# Substitutions in a minibinder against a PrcB family protein

The target was a protease complex subunit PrcB family protein from an unclassified Flavobacterium.

Target sequence: MKKLVVVFFAILSLSCSDDSLPIPAASLTITPVLIDKGLIFNANYNGTQHGEVIVNQSDWDNFRNNYWVDGITVAEANNINFNTQMILLVFDSPRTTGGYDAVINSISENNLNIMVQVAYSGNGDATQMPTRPYHFVKIPKSTKPVVFQ

Starting binder sequence: PSAEELVKMLEEAVKEKSSASMQKLLARQIIIKGDKNNDEALFKKAEKMLKDLQQNEDPEVRAMGKQVLKELQALLKIRAQ

Co-folded model of the target and the binder:
């Protein structure tokens, strides 16, 4: 019985620390517009699970021409206004088979950051074909840091 | 991979019921090969394969076939200019 009372006091002490750290403002959901989601064949690009932000046309053109040649057929990739929009790129790691997926689950904005929740899922299948899952979207342009989680 | 190898890979992926994402990757590679090689016969082959996929039992494959066929037709329209 005495052990439970000690735990309770420790919790209260944390609450009583007068933590003046600001509580972030309520976040707003950002609804992305899909550019493309799928698999790429060539993994000759940064080989880790990661997210990137593209904020101008020249960086977008460089990425498309050098690392996403499969996107030549994707019409929405030509429909981005970098005066009002920016791109989020999400990549899984390169995989030795199909069967994997990379998904942007949600995007929110608070007073400090844009928060991007990402899920990497799936299991290898029998395809015996190297793939790399991706998920590319556009969102309203912002100068806030983008955090991929 | 050659054009013939890519076509065979897509045919096998369809037969083995690979994911719609895998079939989409292969179909796009065929279109890209046709564009690089200026291969009109390959474009006609791809168009037929994509139309056939719209009758596939898997609704995700049907939707993918419709999507990629639109992509091919848009590319062919630009090339005809």
């Amino acid at each position: 019985m005495k052990k439970l009372v000690v735990v309770f006091f420790a919790i209260l002490s944390l609450s009583c620390s007068d933590d003046s750290l600001p509580i972030p403002a309520a976040s707003l959901t950002i609804t992305p517009v899909l550019i493309d989601k799928g698999l790429i064949f060539n993994a000759n690009y940064n080989g880790t699970q990661h997210g990137e932000v593209i904020v101008n046309q020249s960086d977008w053109d460089n990425f498309r021409n050098n690392y996403w040649v499969d996107g030549i057929t994707v019409a929405e990739a030509n429909n981005i206004n970098f005066n009002t929009q920016m791109i989020l790129l999400v990549f899984d790691s390169p995989r030795t088979t199909g069967g994997y997926d990379a998904v942007i689950n949600s995007i929110s904005e608070n007073n400090l950051n844009i928060m991007v929740q990402v899920a990497y899922s799936g299991n290898g299948d029998a395809t015996q074909m190297p793939t790399r899952p991706y998920h590319f979207v556009k969102i309203p342009k912002s100068t806030k840091p983008v955090v991929f989680q | 991979p050659s054009a013939e190898e890519l076509v065979k890979m897509l045919e096998e992926a369809v037969k083995e019921k690979s994911s719609a994402s895998m079939q989409k990757l292969l179909a796009r590679q065929i279109i890209i090969k046709g564009d690089k090689n200026n291969d009109e016969a390959l474009f006609k082959k791809a168009e037929k394969m994509l139309k056939d996929l719209q009758q596939n039992e898997d609704p995700e494959v049907r939707a993918m076939g419709k999507q990629v066929l639109k992509e091919l037709q848009a590319l062919l329209k630009i090339r005809a200019q």

All structures and binding outcomes were predicted by computation, and none was measured.

## Ser21→Asp

Ser21→Asp, in binder helix 2, was predicted to be helpful and was retained. Serine had rested against target Leu39. Aspartate kept that contact, added Gly38 and formed a salt bridge with Lys37, which probably outweighed repulsion from the target's nearby Asp101.

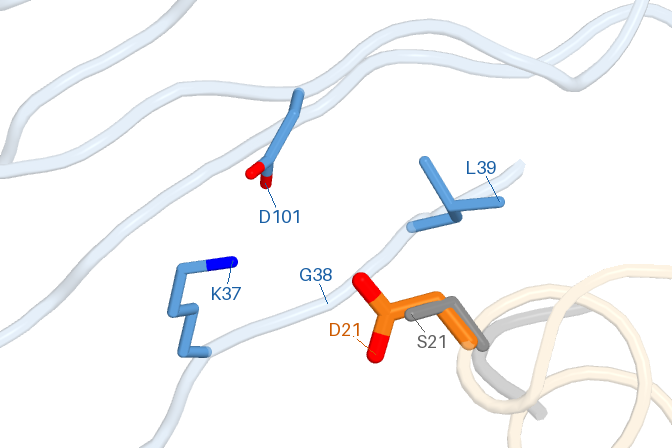
Ser21→Asp, with the old side chain gray, the new one orange, and target Lys37, Gly38, Leu39 and Asp101 blue. The close-ups each come from a single predicted structure, whose polar contacts are dashed; the text counts only contacts that most of the models share.

## Pro1→Phe and Leu25→Met

The calculation favored Pro1→Phe with Leu25→Met, and this candidate became the incumbent. At the binder's N-terminus, phenylalanine reached target Phe41, whereas proline had lacked a stable partner in the preceding design. In helix 2, methionine kept leucine's contacts with target Leu39 and Phe41 and exchanged Met129 for Ile40 and Thr131. Either substitution may have improved the fit to this largely hydrophobic patch.

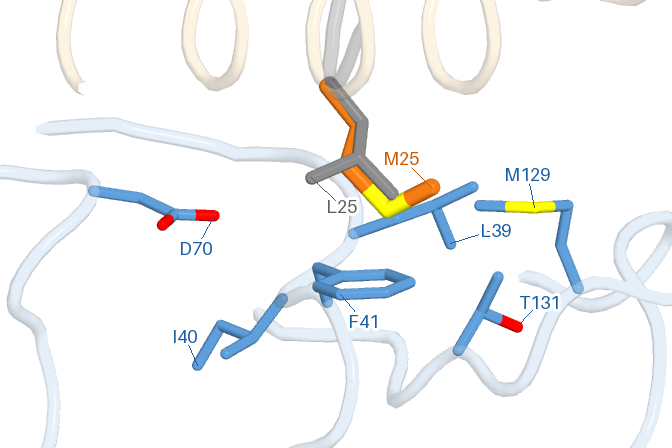
Leu25→Met among target Leu39, Ile40, Phe41, Met129 and Thr131.

## Gln29→Ala and Ile32→Leu

Together, Gln29→Ala and Ile32→Leu in helix 2 were strongly disfavored. Alanine lost glutamine's contact with target Phe41 and hydrogen bond to Asp70. Leucine only grazed target Ile72, where isoleucine had covered Val69, Asp70 and Ile72. Binder Phe1 and Met25 also left target Phe41, and new contacts elsewhere apparently did not compensate.

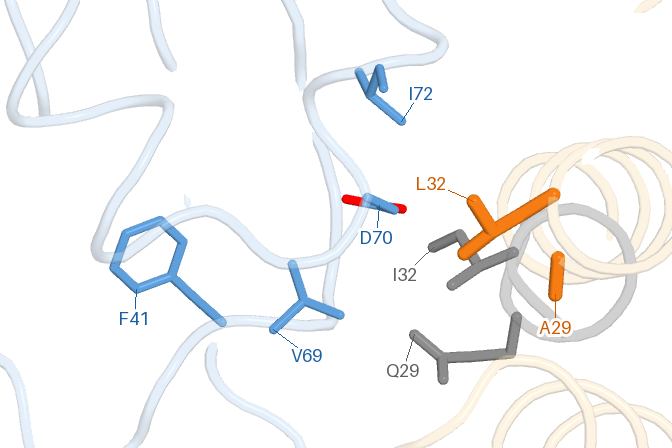
Gln29→Ala and Ile32→Leu with target Phe41, Val69, Asp70 and Ile72.

## Lys24→Glu

Lys24→Glu in helix 2 was predicted to be very harmful. Lysine had formed a salt bridge with target Asp36 and a hydrogen bond to the Lys37 backbone. With glutamate, the binder could not be placed reliably, plausibly because a carboxylate would repel Asp36 and could not donate that bond.

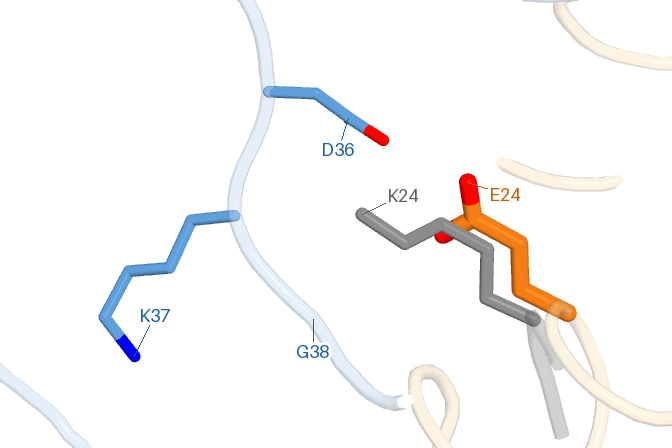
Lys24→Glu beside target Asp36, Lys37 and Gly38.

## Met22→His and Ile32→Arg

The helix 2 pair Met22→His and Ile32→Arg was disfavored. Histidine preserved methionine's contacts with target Leu39, Thr127 and Met129, while arginine kept Val69 but lost Asp70 and Ile72. The cost could have come from that reduced packing or from histidine's greater polarity.

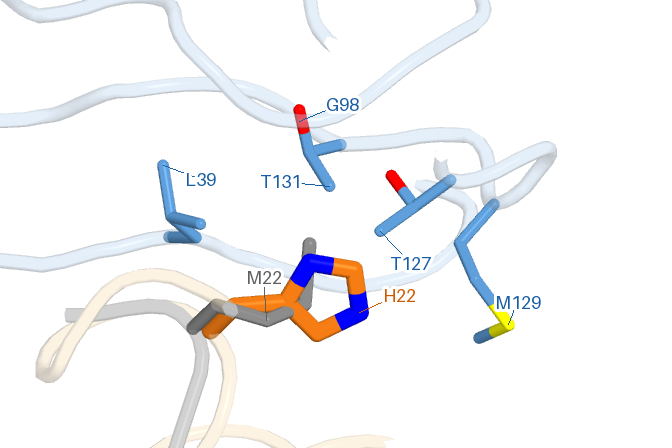
Met22→His near target Leu39, Thr127 and Met129.

## Lys24→Tyr and Glu71→Lys

Combining Lys24→Tyr with Glu71→Lys in helix 4 was strongly disfavored, and no dependable complex emerged. In the incumbent, Glu71 had hydrogen-bonded to target Thr73. Removing the charge that paired with target Asp36 was a likely cause, although the helix 4 substitution may have contributed.

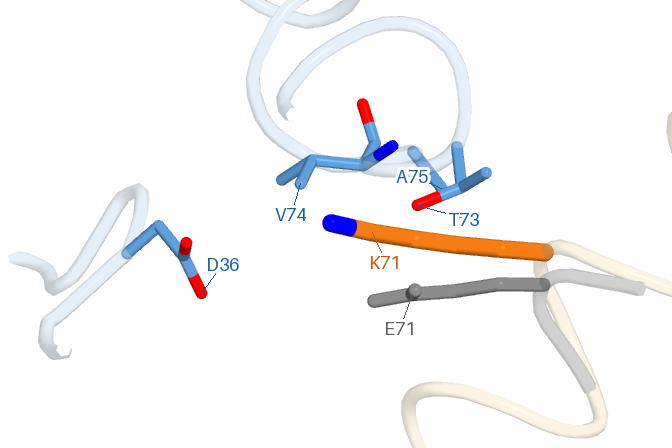
Glu71→Lys laid onto the earlier design's pose, with target Asp36, Thr73, Val74 and Ala75.

## Gln29→Asn and Glu71→Asn

Gln29→Asn with Glu71→Asn was predicted to be helpful, and both were carried forward. Binder Asn29 gave up glutamine's contacts with target Phe41 and Asp70. Binder Asn71, however, hydrogen-bonded to the backbone of target Thr73 and Ala75 and lay against Thr73 and Val74, suggesting that an amide donor suited this loop better than a carboxylate. Helix 1 also gained contacts, so the source of the benefit remained uncertain.

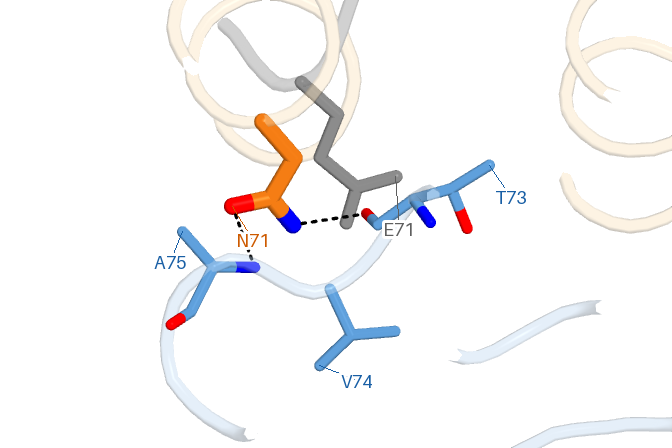
Glu71→Asn beside target Thr73, Val74 and Ala75.

## Met25→Tyr and Arg28→Leu

The calculation strongly disfavored Met25→Tyr with Arg28→Leu in helix 2, leaving the binding arrangement unresolved. Arginine had made a salt bridge with target Asp36 and hydrogen bonds to Thr73 and Tyr134, none of which a leucine side chain could supply. Tyrosine may also have been too bulky for methionine's place against target Leu39, Ile40 and Phe41.

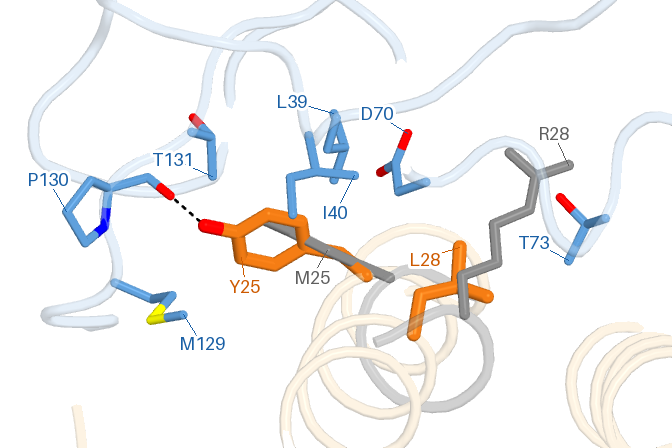
Met25→Tyr and Arg28→Leu with target Leu39, Ile40, Asp70, Thr73 and Met129.

## Met22→Leu

Met22→Leu was predicted to be harmless but offered no clear gain, so the incumbent stood. The side chain's contact moved from target Met129 to Thr127, which binder Lys17 also reached. The position appeared to tolerate either hydrophobic residue.

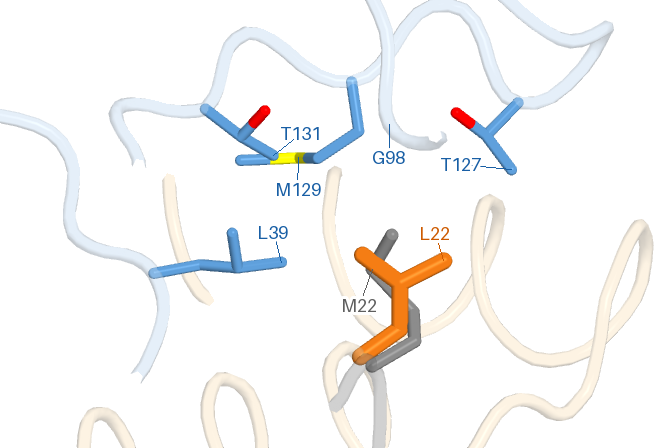
Met22→Leu near target Leu39, Thr127 and Met129.

## Leu6→Lys and Leu10→Phe

In helix 1, Leu6→Lys with Leu10→Phe was predicted to be very harmful. Lysine traded packing against target Phe41 and Met129 for a salt bridge with Asp70, while phenylalanine kept Met129 and added Ile40. Binder Phe1 and Met25 both lost target Phe41, suggesting that covering this ring mattered more than the new charge pair.

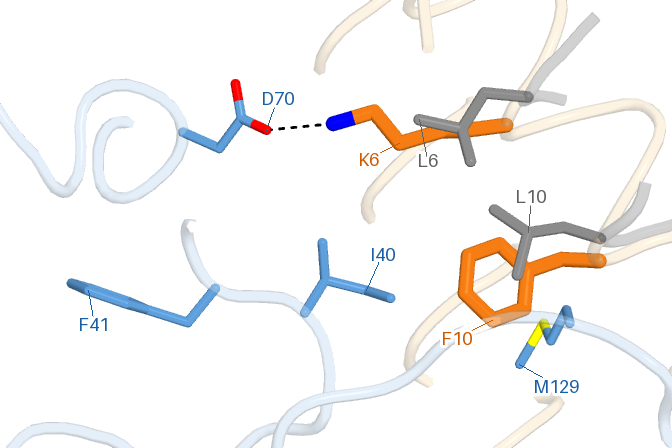
Leu6→Lys and Leu10→Phe with target Ile40, Phe41, Asp70 and Met129.

## Gly34→Ala

Gly34→Ala in helix 2 was disfavored. Neither residue consistently touched the target, so direct contacts did not explain the result. Elsewhere, binder Leu10 and Ala13 lost target contacts while Met22 and Leu26 gained some.

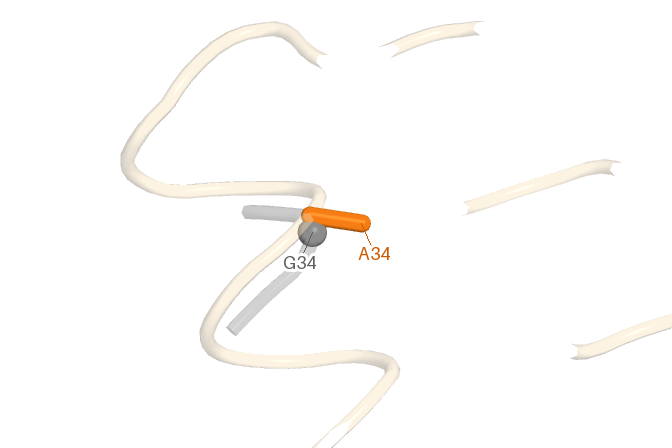
Gly34→Ala, with no target residue close enough to be drawn.

## Met25→Leu and Asn71→Glu

Restoring two starting residues through Met25→Leu and Asn71→Glu was strongly disfavored. Leucine met target Asp70 instead of Leu39, Ile40 and Phe41. Glutamate still bonded to target Thr73 but lost Val74 and Ala75, and binder Arg28 lost its hydrogen bonds to target Thr73 and Tyr134. The result supported the incumbent's pair without separating their contributions.

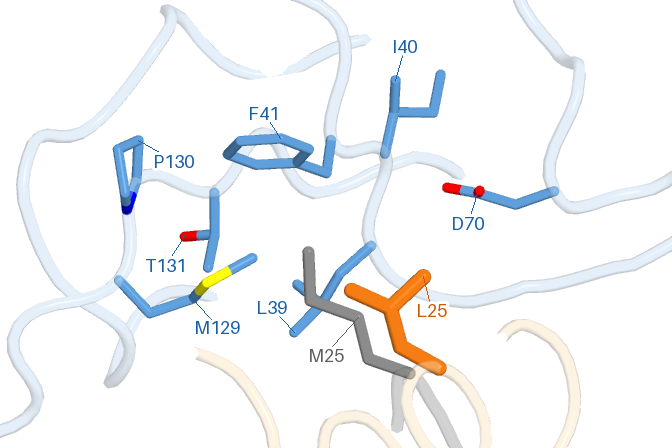
Met25→Leu with target Leu39, Ile40, Phe41 and Asp70.

## Phe1→His and Ile32→Arg

Phe1→His with Ile32→Arg was predicted to be harmful. Histidine left target Phe41 to hydrogen-bond with Asn42, and arginine replaced packing against target Val69, Asp70 and Ile72 with a salt bridge to Asp70. Binder Arg28 also lost target Thr73. The new polar interactions apparently did not repay these losses.

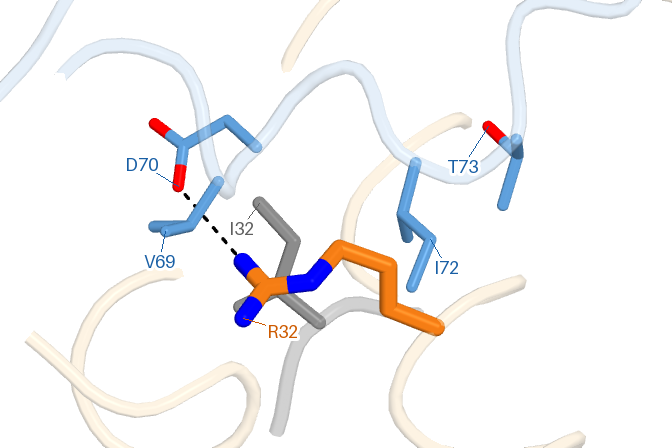
Ile32→Arg beside target Val69, Asp70, Ile72 and Thr73.

## Glu16→Leu and Arg28→Phe

The candidate carrying Glu16→Leu and Arg28→Phe was strongly disfavored and had no trustworthy bound model. Glutamate, in helix 1, had touched target Ala126 and Thr127. Removing arginine's charge and hydrogen-bond donors was again a plausible cause, though it was not isolated.

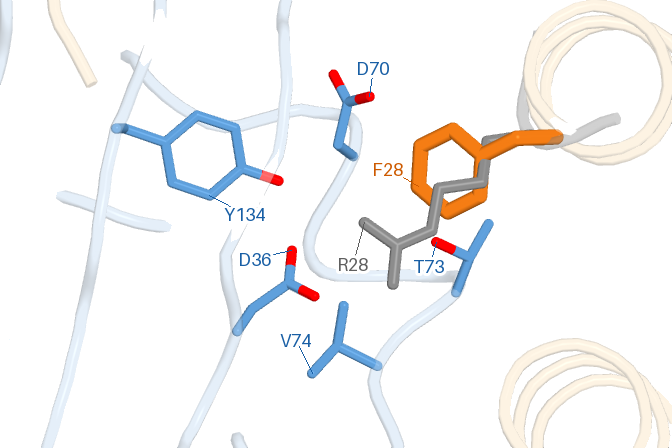
Arg28→Phe laid onto the earlier design's pose, with target Asp36, Asp70, Thr73 and Tyr134.

## Met9→Tyr and Ala13→Tyr

Met9→Tyr and Ala13→Tyr in helix 1 were jointly predicted to be very harmful. Binder Tyr9 lost methionine's contacts with target Met129 and Pro130. Binder Tyr13 merely brushed target Ala126 and Thr127, whereas alanine had sat against Thr127 and Met129. The rings may have been too large for this loop, and binder Phe1 also moved off target Phe41.

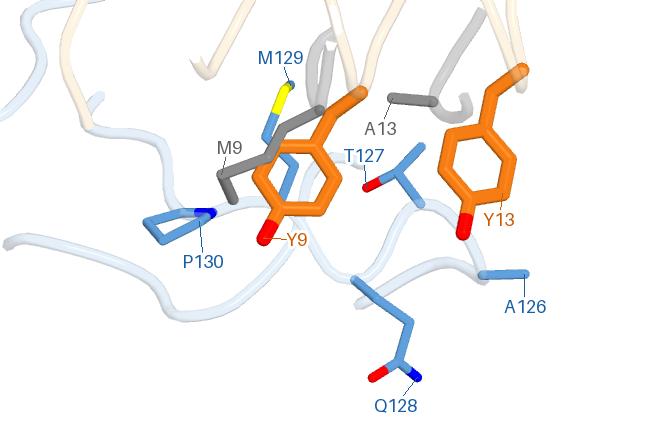
Met9→Tyr and Ala13→Tyr along target Ala126 to Pro130.

## Lys24→Ala and Arg28→Lys

The calculation strongly disfavored Lys24→Ala with Arg28→Lys and found no convincing placement for the binder. Both original residues had paired with target Asp36. A single lysine probably could not replace two charges and their hydrogen bonds.

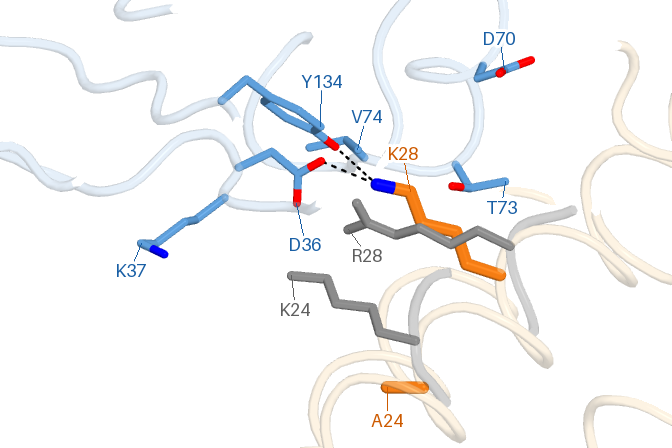
Lys24→Ala and Arg28→Lys with target Asp36, Lys37, Thr73 and Tyr134.

## Arg28→Gly and Ile31→Phe

Arg28→Gly with Ile31→Phe, both in helix 2, was predicted to be very harmful. Phenylalanine kept isoleucine's contact with target Thr73, but glycine retained none of arginine's interactions and may have loosened the helix. The binder shifted, and its Leu10 and Ala13 lost target Met129.

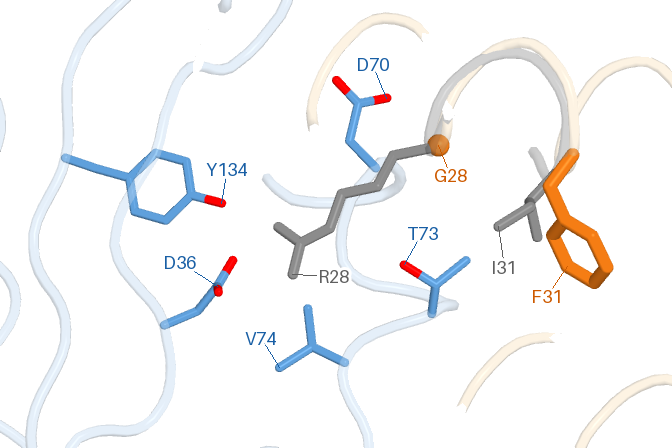
Arg28→Gly and Ile31→Phe with target Asp36, Asp70, Thr73 and Tyr134.

## Ile32→Ala and Gln73→Lys

Ile32→Ala with Gln73→Lys was favored, and both were retained. Alanine kept target Asp70 but released Val69 and Ile72, while binder position 73, in helix 4, had no lasting contact before or after. Binder Ser18 and Met22 gained contacts with target Thr127 as binder Leu10 and Ala13 lost Met129. The smaller side chain may have let the binder settle differently, but the contacts did not establish a cause.

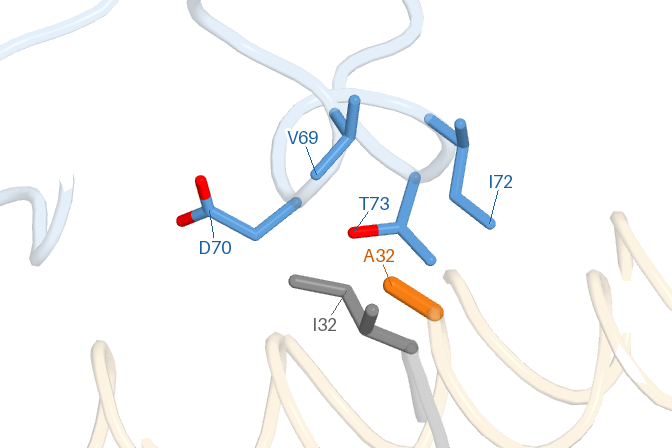
Ile32→Ala beside target Val69, Asp70, Ile72 and Thr73.

## The resulting design

The best design carried Pro1→Phe, Ser21→Asp, Leu25→Met, Gln29→Asn, Ile32→Ala, Glu71→Asn and Gln73→Lys. It was strongly favored over the start, and its interface was predicted with confidence.

Final binder sequence: FSAEELVKMLEEAVKEKSSADMQKMLARNIIAKGDKNNDEALFKKAEKMLKDLQQNEDPEVRAMGKQVLKNLKALLKIRAQ

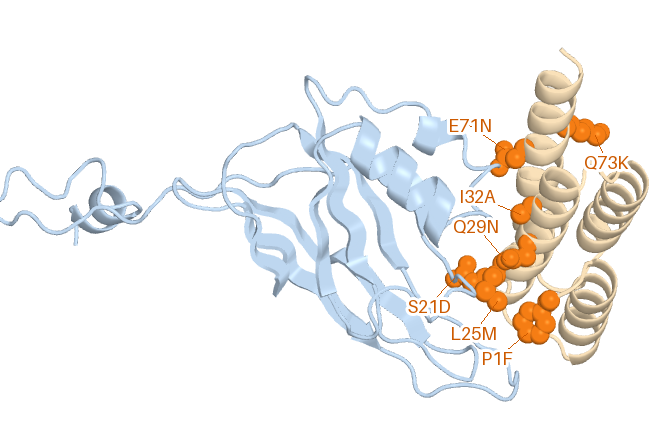
The final complex, with the target pale blue, the binder pale orange and side chains that differ from the start as orange spheres.

## What the predictions favored

The predictions favored Lys24 and Arg28 on binder helix 2, facing an acidic part of the target. In the final model, lysine bonded to the backbone of target Lys37, and arginine engaged Asp36, Asp70 and Tyr134. Every candidate replacing either was strongly disfavored, although only Lys24 was changed alone.

Hydrophobic coverage of target Leu39, Ile40, Phe41 and Met129 was also preferred, supplied by the binder's flexible Met25 together with Phe1, Leu6, Met9, Met22 and Leu26. Leucine was tolerated at binder position 22. Around this core, the favored binders had aspartate at 21, although its salt bridge was absent from the final model, and asparagine at 71, bonded to the target backbone. Position 32 accommodated isoleucine or alanine.

The predictions argued against alanine at binder position 34 and, from paired substitutions only, against arginine or leucine at 32 and tyrosines at 9 and 13. Candidates that gained a salt bridge while giving up hydrophobic packing on target Phe41 were consistently disfavored.